# A helical minibinder on the C-terminal helices of SymE

The binder covers a mostly helical surface near the C-terminus of SymE, an endoribonuclease from Enterobacterales. Leucine, valine, isoleucine and phenylalanine form a nonpolar strip there, with charged side chains along its borders. The 69-residue minibinder meets it mainly with its second and third helices.

Target sequence: MADTDSKPGNTIAKTHSKFLAGNTEKHEPVRKNNDRSLPKKAEPKVLRDMTVSYVSIRHYDRKTNRTKRYTRSASLRLNGTWMEEAGFTIGTKIDIRVMPGCLVITARPTVTPLMQVFNKAKELPESEQQKVMAFLQGVIARVELEKL

Starting binder: NNYTPAERQRVLEENQEALRQVGRKQGLSDRMTNVFVDSLREGAEAGMSVELMPLVTEIMIEMMKELAQ

A model of the two together, with the target as the first chain:
Amino acid sequence: MADTDSKPGNTIAKTHSKFLAGNTEKHEPVRKNNDRSLPKKAEPKVLRDMTVSYVSIRHYDRKTNRTKRYTRSASLRLNGTWMEEAGFTIGTKIDIRVMPGCLVITARPTVTPLMQVFNKAKELPESEQQKVMAFLQGVIARVELEKL
Amino acid sequence: NNYTPAERQRVLEENQEALRQVGRKQGLSDRMTNVFVDSLREGAEAGMSVELMPLVTEIMIEMMKELAQ
């Protein structure tokens, strides 16, 4: 199923999900799409069918505002709930490994406030780190007892 | 060491109330605020260095915020 997200005002044409290779067979979700009486776990497709699009850039003379030419750059638009289901939420930083015929997109871990303070602890000598960890393990145990 | 028993008790009580206010400002429940204060007191009594206490307090606050969710 191609991407169904329509955003008015976008300059990029709607794209279809087609990664890696042309594939004549597609894995389809459950045939019954109308059963709304029970919770239904979404099962994202392993393969999405898309087409690479473009963005157009106008180059113009600053003095006359006359267009000199347009250039185009390839553009791949990824949007939809499947992004979030795969761990790519709004604000997630990513790395893209570029190889001939292949893009690998990896989410960078989110650095939470807790992780930020843990990173400060990693600058301590190992013996001090062990003391901090032992103390924090005791706090976790106490918190868990209070929840009972 | 440099305090009489009465002075030590007064300092402990003042510190405990200040720590409770920190817990409340961070949004901890009364029960979690008590855990916060008690754990810090126990760490200090067990000999955790004065230099480590600010870092440990910061970590504990962020950790307990996540555990409370």

All structures and binding effects here are computed rather than measured, and they may be mistaken. Each mutant is made from, and compared with, the best design so far, called the parent. Residues numbered above 100 belong to the target, and the rest to the binder.

## The nonpolar strip and its charged border

If alanine is put in place of Gly43 and glycine in place of Ala46, binding is likely to be comparable. Gly43, on the second helix, only grazes the target's Phe135, whereas alanine rests against it, and Leu52 gains contact with Glu128. Position 46 makes no lasting contact either way. Neither swap is kept.

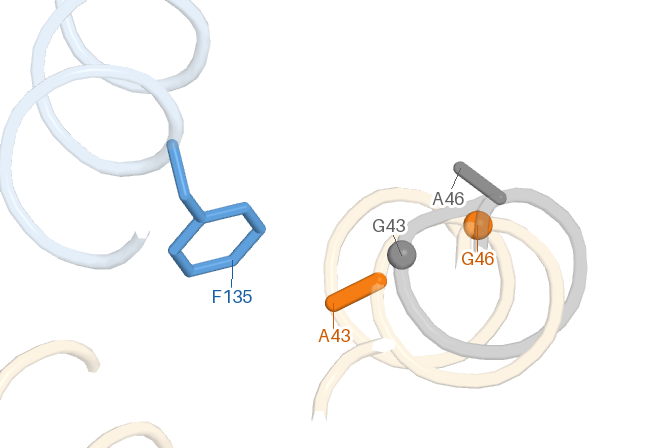
Alanine in place of Gly43 and glycine in place of Ala46 near Phe135, with old side chains gray, new ones orange and target residues blue. Throughout, dashed lines are the polar contacts of just the one model drawn; the discussion ignores those that don't recur across predictions.

With lysine in place of Met63, predicted affinity decreases. This third-helix methionine lies against the target's Leu136, Val139 and Ile140, and the mutant cannot be placed reliably. Burying a charge among these nonpolar groups is probably costly.

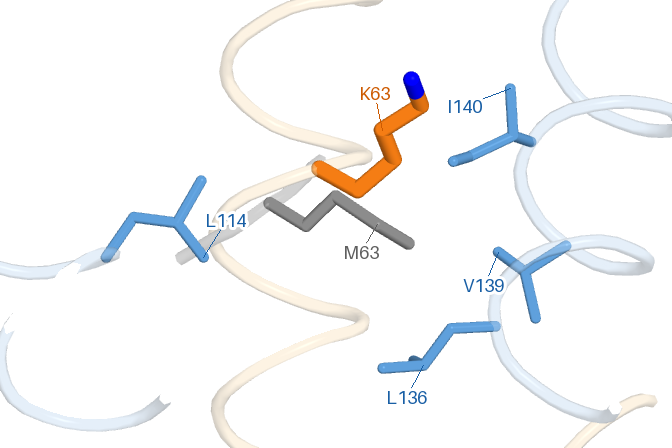
Lysine in place of Met63, overlaid on the parent's pose beside Leu114, Leu136, Val139 and Ile140.

Applied to the parent, aspartate in place of Glu42 is predicted to be binding-neutral. Both acids form a salt bridge with the target's Arg142, whose flexibility may accommodate the shorter partner. Glu42 stays.

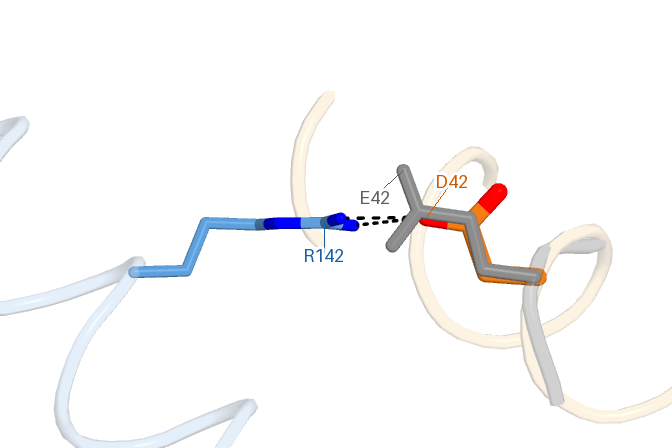
Aspartate in place of Glu42, with Arg142.

## Along the third helix

If the binder takes on glutamine in place of Met63 and asparagine in place of Glu66, its engagement will likely be impaired. The parent's Glu66 leans on Leu114, but the mutant yields no dependable pose. A polar amide may suit the surroundings of Met63 poorly, although either swap could be responsible.

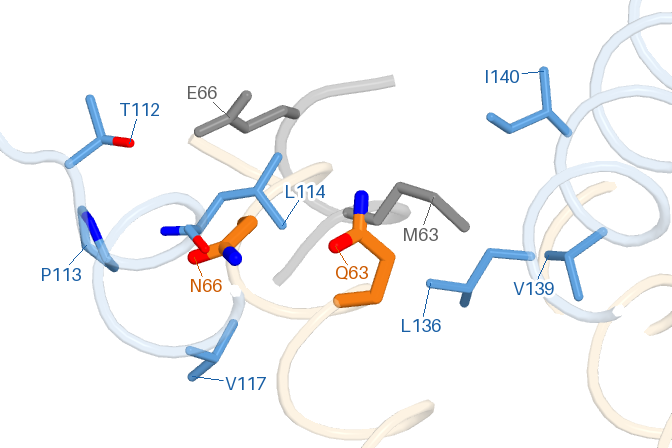
Glutamine in place of Met63 and asparagine in place of Glu66, overlaid on the parent's pose near Leu114, Leu136, Val139 and Ile140.

With arginine in place of Leu40 and phenylalanine in place of Leu55, the computed verdict for binding is impairment. Leu40 merely brushes Phe135, while Leu55 fits against Lys120, Ala121 and Leu124. The mutant's placement is uncertain, and the effects of added charge and added bulk cannot be separated.

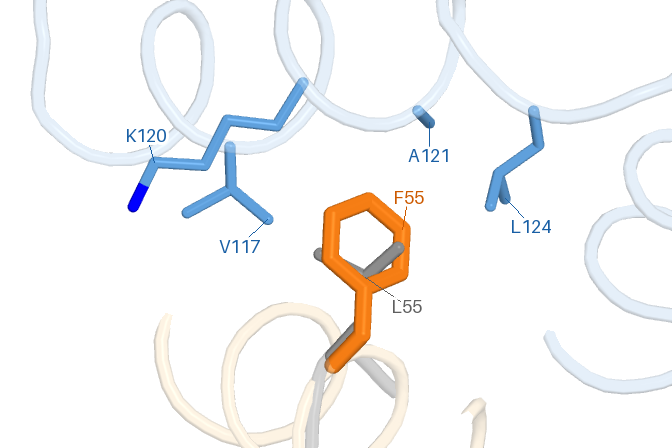
Phenylalanine in place of Leu55, with Val117, Lys120, Ala121 and Leu124.

Against the parent, the mutant with proline in place of Glu62 loses on predicted affinity. Glu62 lies against the target's Pro113 and Leu114, and no convincing complex emerges without it. Proline lacks a backbone amide hydrogen and may also distort the third helix.

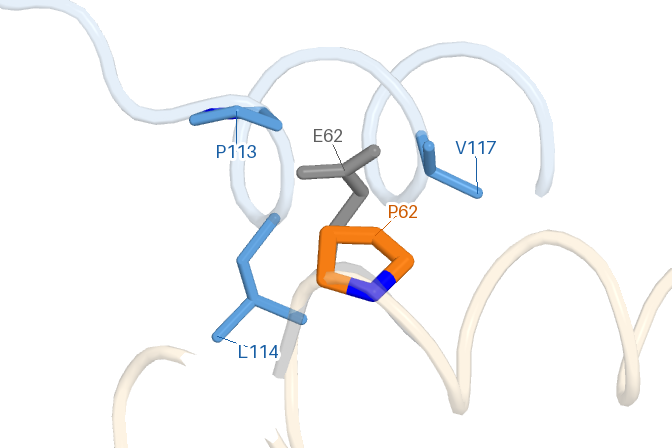
Proline in place of Glu62, with Pro113, Leu114 and Val117.

## The second helix opposite Arg142

If glutamine is put in place of Val35, binding is likely to be much better. Valine only presses against the target's Arg142 and Glu146. Glutamine hydrogen-bonds to both and still lies against Glu146, so an amide that can both donate and accept seems well matched to these opposite charges.

The neighbors also adjust: Phe36 gains contact with Val139 and Val143, and Arg31 settles against Glu146. Meanwhile Leu55, Met63 and Met64 give up packing against Lys120, Ile140 and Val143, respectively. This mutant becomes the parent.

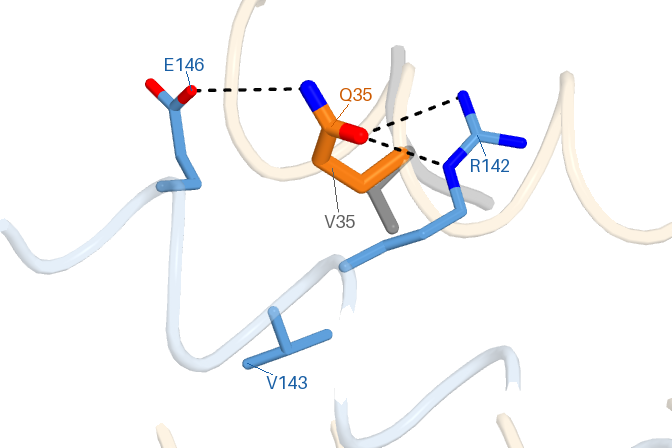
Glutamine in place of Val35, with Arg142, Val143 and Glu146.

Following arginine in place of Ser39 and phenylalanine in place of Met60, predicted affinity falls steeply. Ser39 touches Phe135 and hydrogen-bonds to Arg142, while Met60 covers Phe135 and Val139. The mutant has no trustworthy pose. Either larger side chain could crowd the interface, and arginine may repel Arg142.

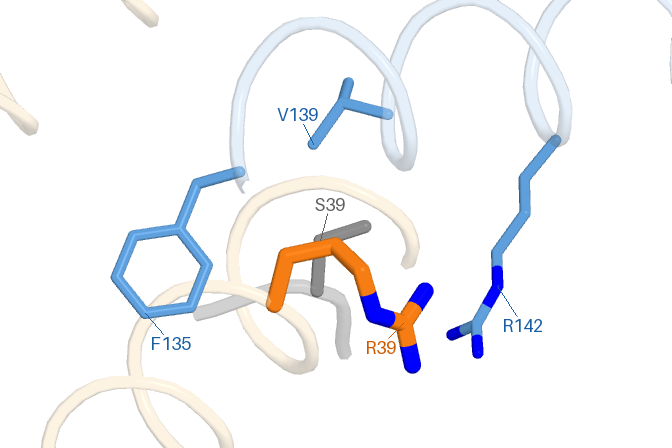
Arginine in place of Ser39, with Phe135, Val139 and Arg142.

On its own, threonine in place of Ser39 is predicted to disfavor binding strongly. Threonine retains a hydroxyl, yet no reliable pose remains. The space by Phe135 and Arg142 may be too tight for an extra methyl, or the branched side chain may sit badly in the helix.

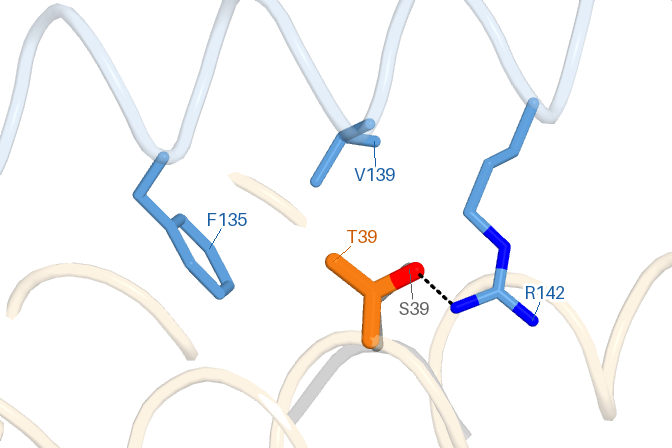
Threonine in place of Ser39, with Phe135, Val139 and Arg142.

## The flanks of the interface

If the binder takes on leucine in place of Glu58 and histidine in place of Glu62, its engagement will likely be impaired. Leucine keeps the contact with Val117 but cannot form the salt bridge to Lys120. Histidine keeps Leu114 but loses Pro113. Either loss may contribute.

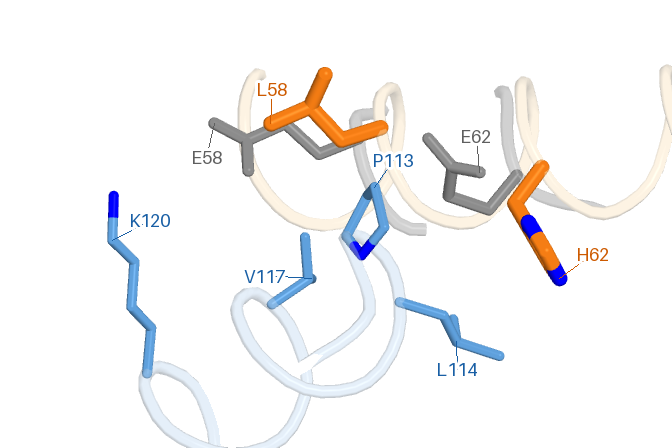
Leucine in place of Glu58 and histidine in place of Glu62, with Pro113, Leu114, Val117 and Lys120.

With aspartate in place of Ser39 and histidine in place of Glu58, the expected verdict is severe impairment. The mutant cannot be positioned with confidence. Aspartate might have complemented Arg142, but it is larger than serine and brings charge close to Phe135. The acid that paired with Lys120 is also gone, so the cause is ambiguous.

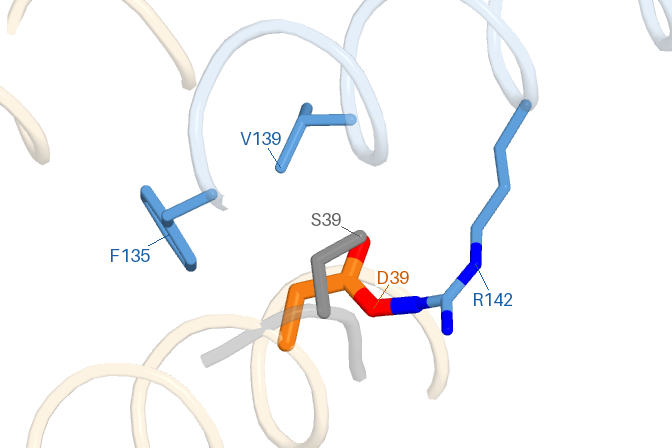
Aspartate in place of Ser39, with Phe135, Val139 and Arg142.

Against the parent, the mutant with glycine in place of Ala46 and arginine in place of Pro54 wins on predicted affinity. Neither position holds a steady contact before or after. Elsewhere, Gln35 gains packing against Arg142, Leu52 against Lys131, and Leu55 against Lys120. The effect appears indirect, perhaps a resettling of the helices, and neither swap can be credited alone. Both pass into the new parent.

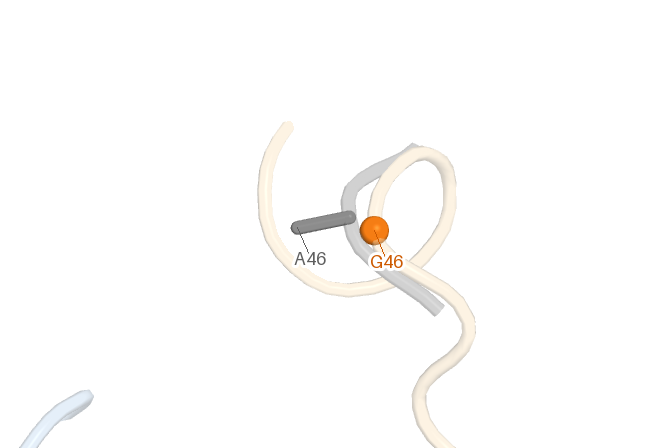
Glycine in place of Ala46, with no target residue near enough to draw.

## From Leu114 to Phe135

If leucine is put in place of Gly43 and glutamine in place of Leu55, binding is likely to be much poorer. Gly43 skims Phe135, and Leu55 rests on Lys120 and Ala121. No firm pose is found for the mutant. Leucine may overfill the space at 43, glutamine may weaken nonpolar packing at 55, or both.

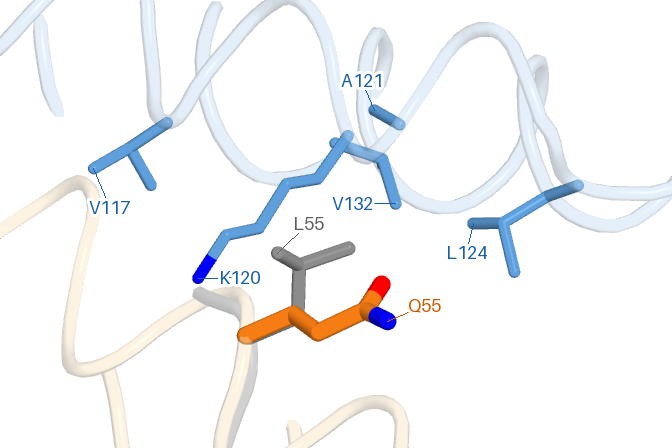
Glutamine in place of Leu55, overlaid on the parent's pose beside Val117, Lys120, Ala121, Leu124 and Val132.

With glutamine in place of Met63 and leucine in place of Glu66, predicted affinity drops sharply. In this parent, Glu66 leans on Leu114, and Met63 only lightly touches Leu114, Leu136, Val139 and Ile140. The mutant's pose is unresolved. Although the swaps are not separated, the result fits a preference for a nonpolar residue at 63.

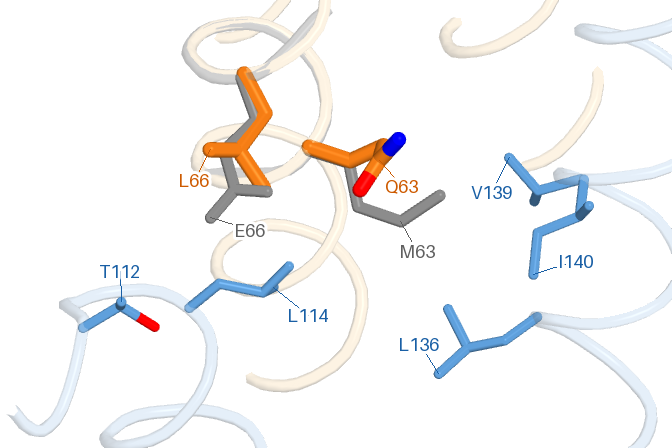
Glutamine in place of Met63 and leucine in place of Glu66, overlaid on the parent's pose near Leu114, Leu136, Val139 and Ile140.

Applied to the parent, lysine in place of Glu62 is predicted to disfavor binding heavily. Lysine still touches Pro113, but both it and Glu66 lose Leu114. Glu62 has no salt bridge with the target to forfeit, so the contacts only partly explain the size of the effect.

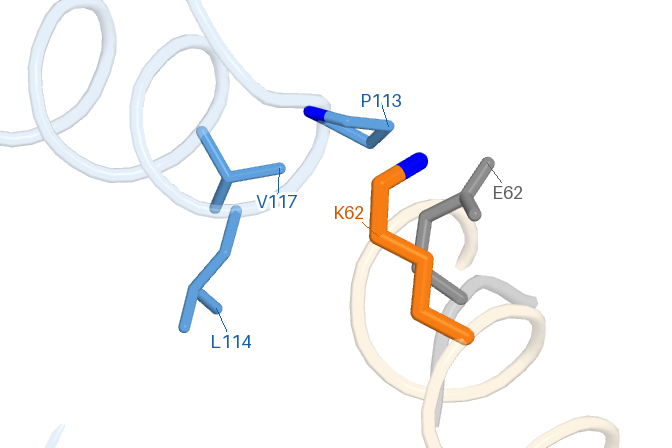
Lysine in place of Glu62, with Pro113, Leu114 and Val117.

## Around the perimeter

If the binder takes on alanine in place of Asp38, its engagement will likely be preserved. Both residues make only glancing contact with Arg142, suggesting that this acid contributes little. The parent is retained.

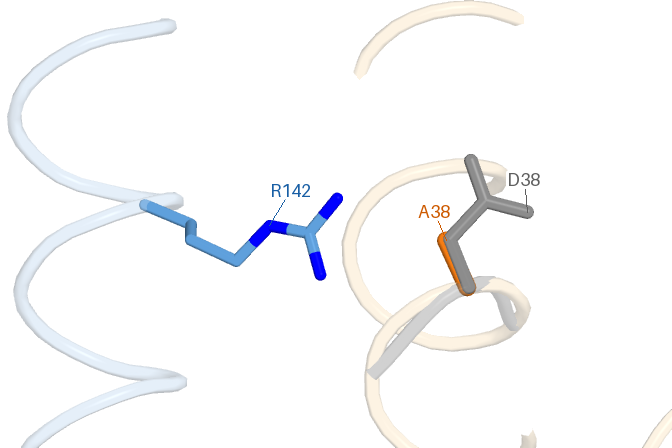
Alanine in place of Asp38, with Arg142.

With glutamate in place of Leu52, the modelled verdict is impairment. Leucine lies against Lys131 and Val132. Glutamate forms a salt bridge with Lys131, but leaves Val132 and approaches the like-charged Glu128. Leu55 trades Lys120 for Leu124, and Gln35 loses packing against Arg142. The new ion pair apparently cannot offset the repulsion and lost packing.

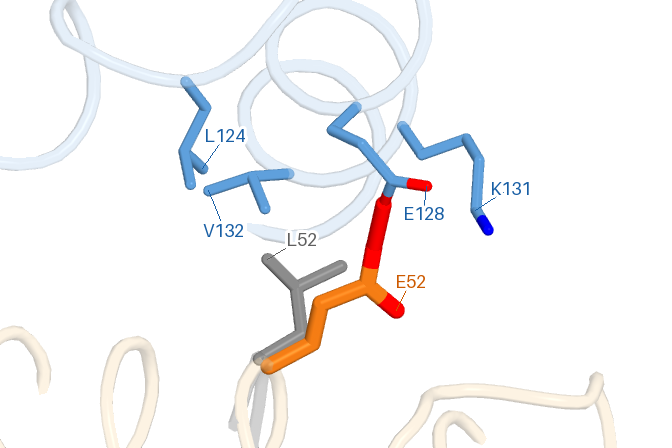
Glutamate in place of Leu52, with Leu124, Glu128, Lys131 and Val132.

Against the parent, the mutant with phenylalanine in place of Leu55 and tyrosine in place of Leu67 loses badly on predicted affinity. Phenylalanine adds Val117, Leu124 and Val132 to leucine's partners. Tyrosine keeps Val143, reaches Lys147 and hydrogen-bonds to Glu144. Met32 and Met63 also gain contacts, while Gln35 loses packing against Arg142 and Glu66 loses Leu114. The broader contact does not explain the outcome, though the rings may strain the fit.

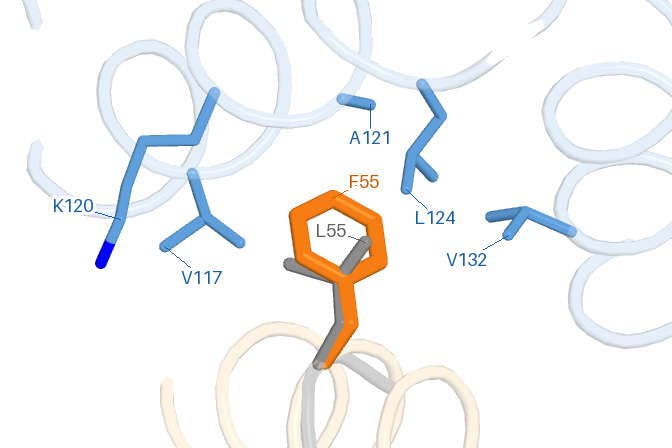
Phenylalanine in place of Leu55, with Val117, Lys120, Ala121, Leu124 and Val132.

## What the SymE surface asks of a binder

The best design carries glutamine in place of Val35, glycine in place of Ala46 and arginine in place of Pro54. It is predicted to bind far better than the starting binder, with a confidently modelled interface.

Final binder: NNYTPAERQRVLEENQEALRQVGRKQGLSDRMTNQFVDSLREGAEGGMSVELMRLVTEIMIEMMKELAQ

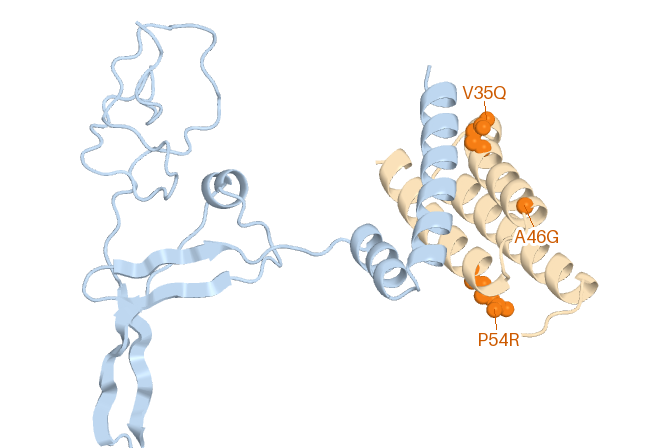
The final complex, with the target pale blue, the binder pale orange and side chains that differ from the start as orange spheres.

The predictions favor nonpolar cover for the target's central strip, supplied by Met32, Phe36, Met48, Leu52, Leu55, Val56, Ile59, Met60 and Leu67, with Met63 close by. Of these, only positions 52 and 63 are tested singly, and both fare worse with a charged residue.

Facing Arg142 and Glu146, the predictions favor hydrogen-bonding glutamine at 35 and small serine at 39, supported by salt bridges from Arg31 and an acid of either length at 42. Toward the other end, they favor keeping Glu58 opposite Lys120 and Glu62 against Pro113 and Leu114. Gly46 and Arg54 are favored as a pair, while position 38 tolerates alanine.

The changes to avoid, on these predictions, are anything larger than serine at 39, polar residues at 63, an acid at 52, and proline or lysine at 62. Aromatic rings at 55, 60 and 67 also warrant caution, although each is tested only alongside another swap.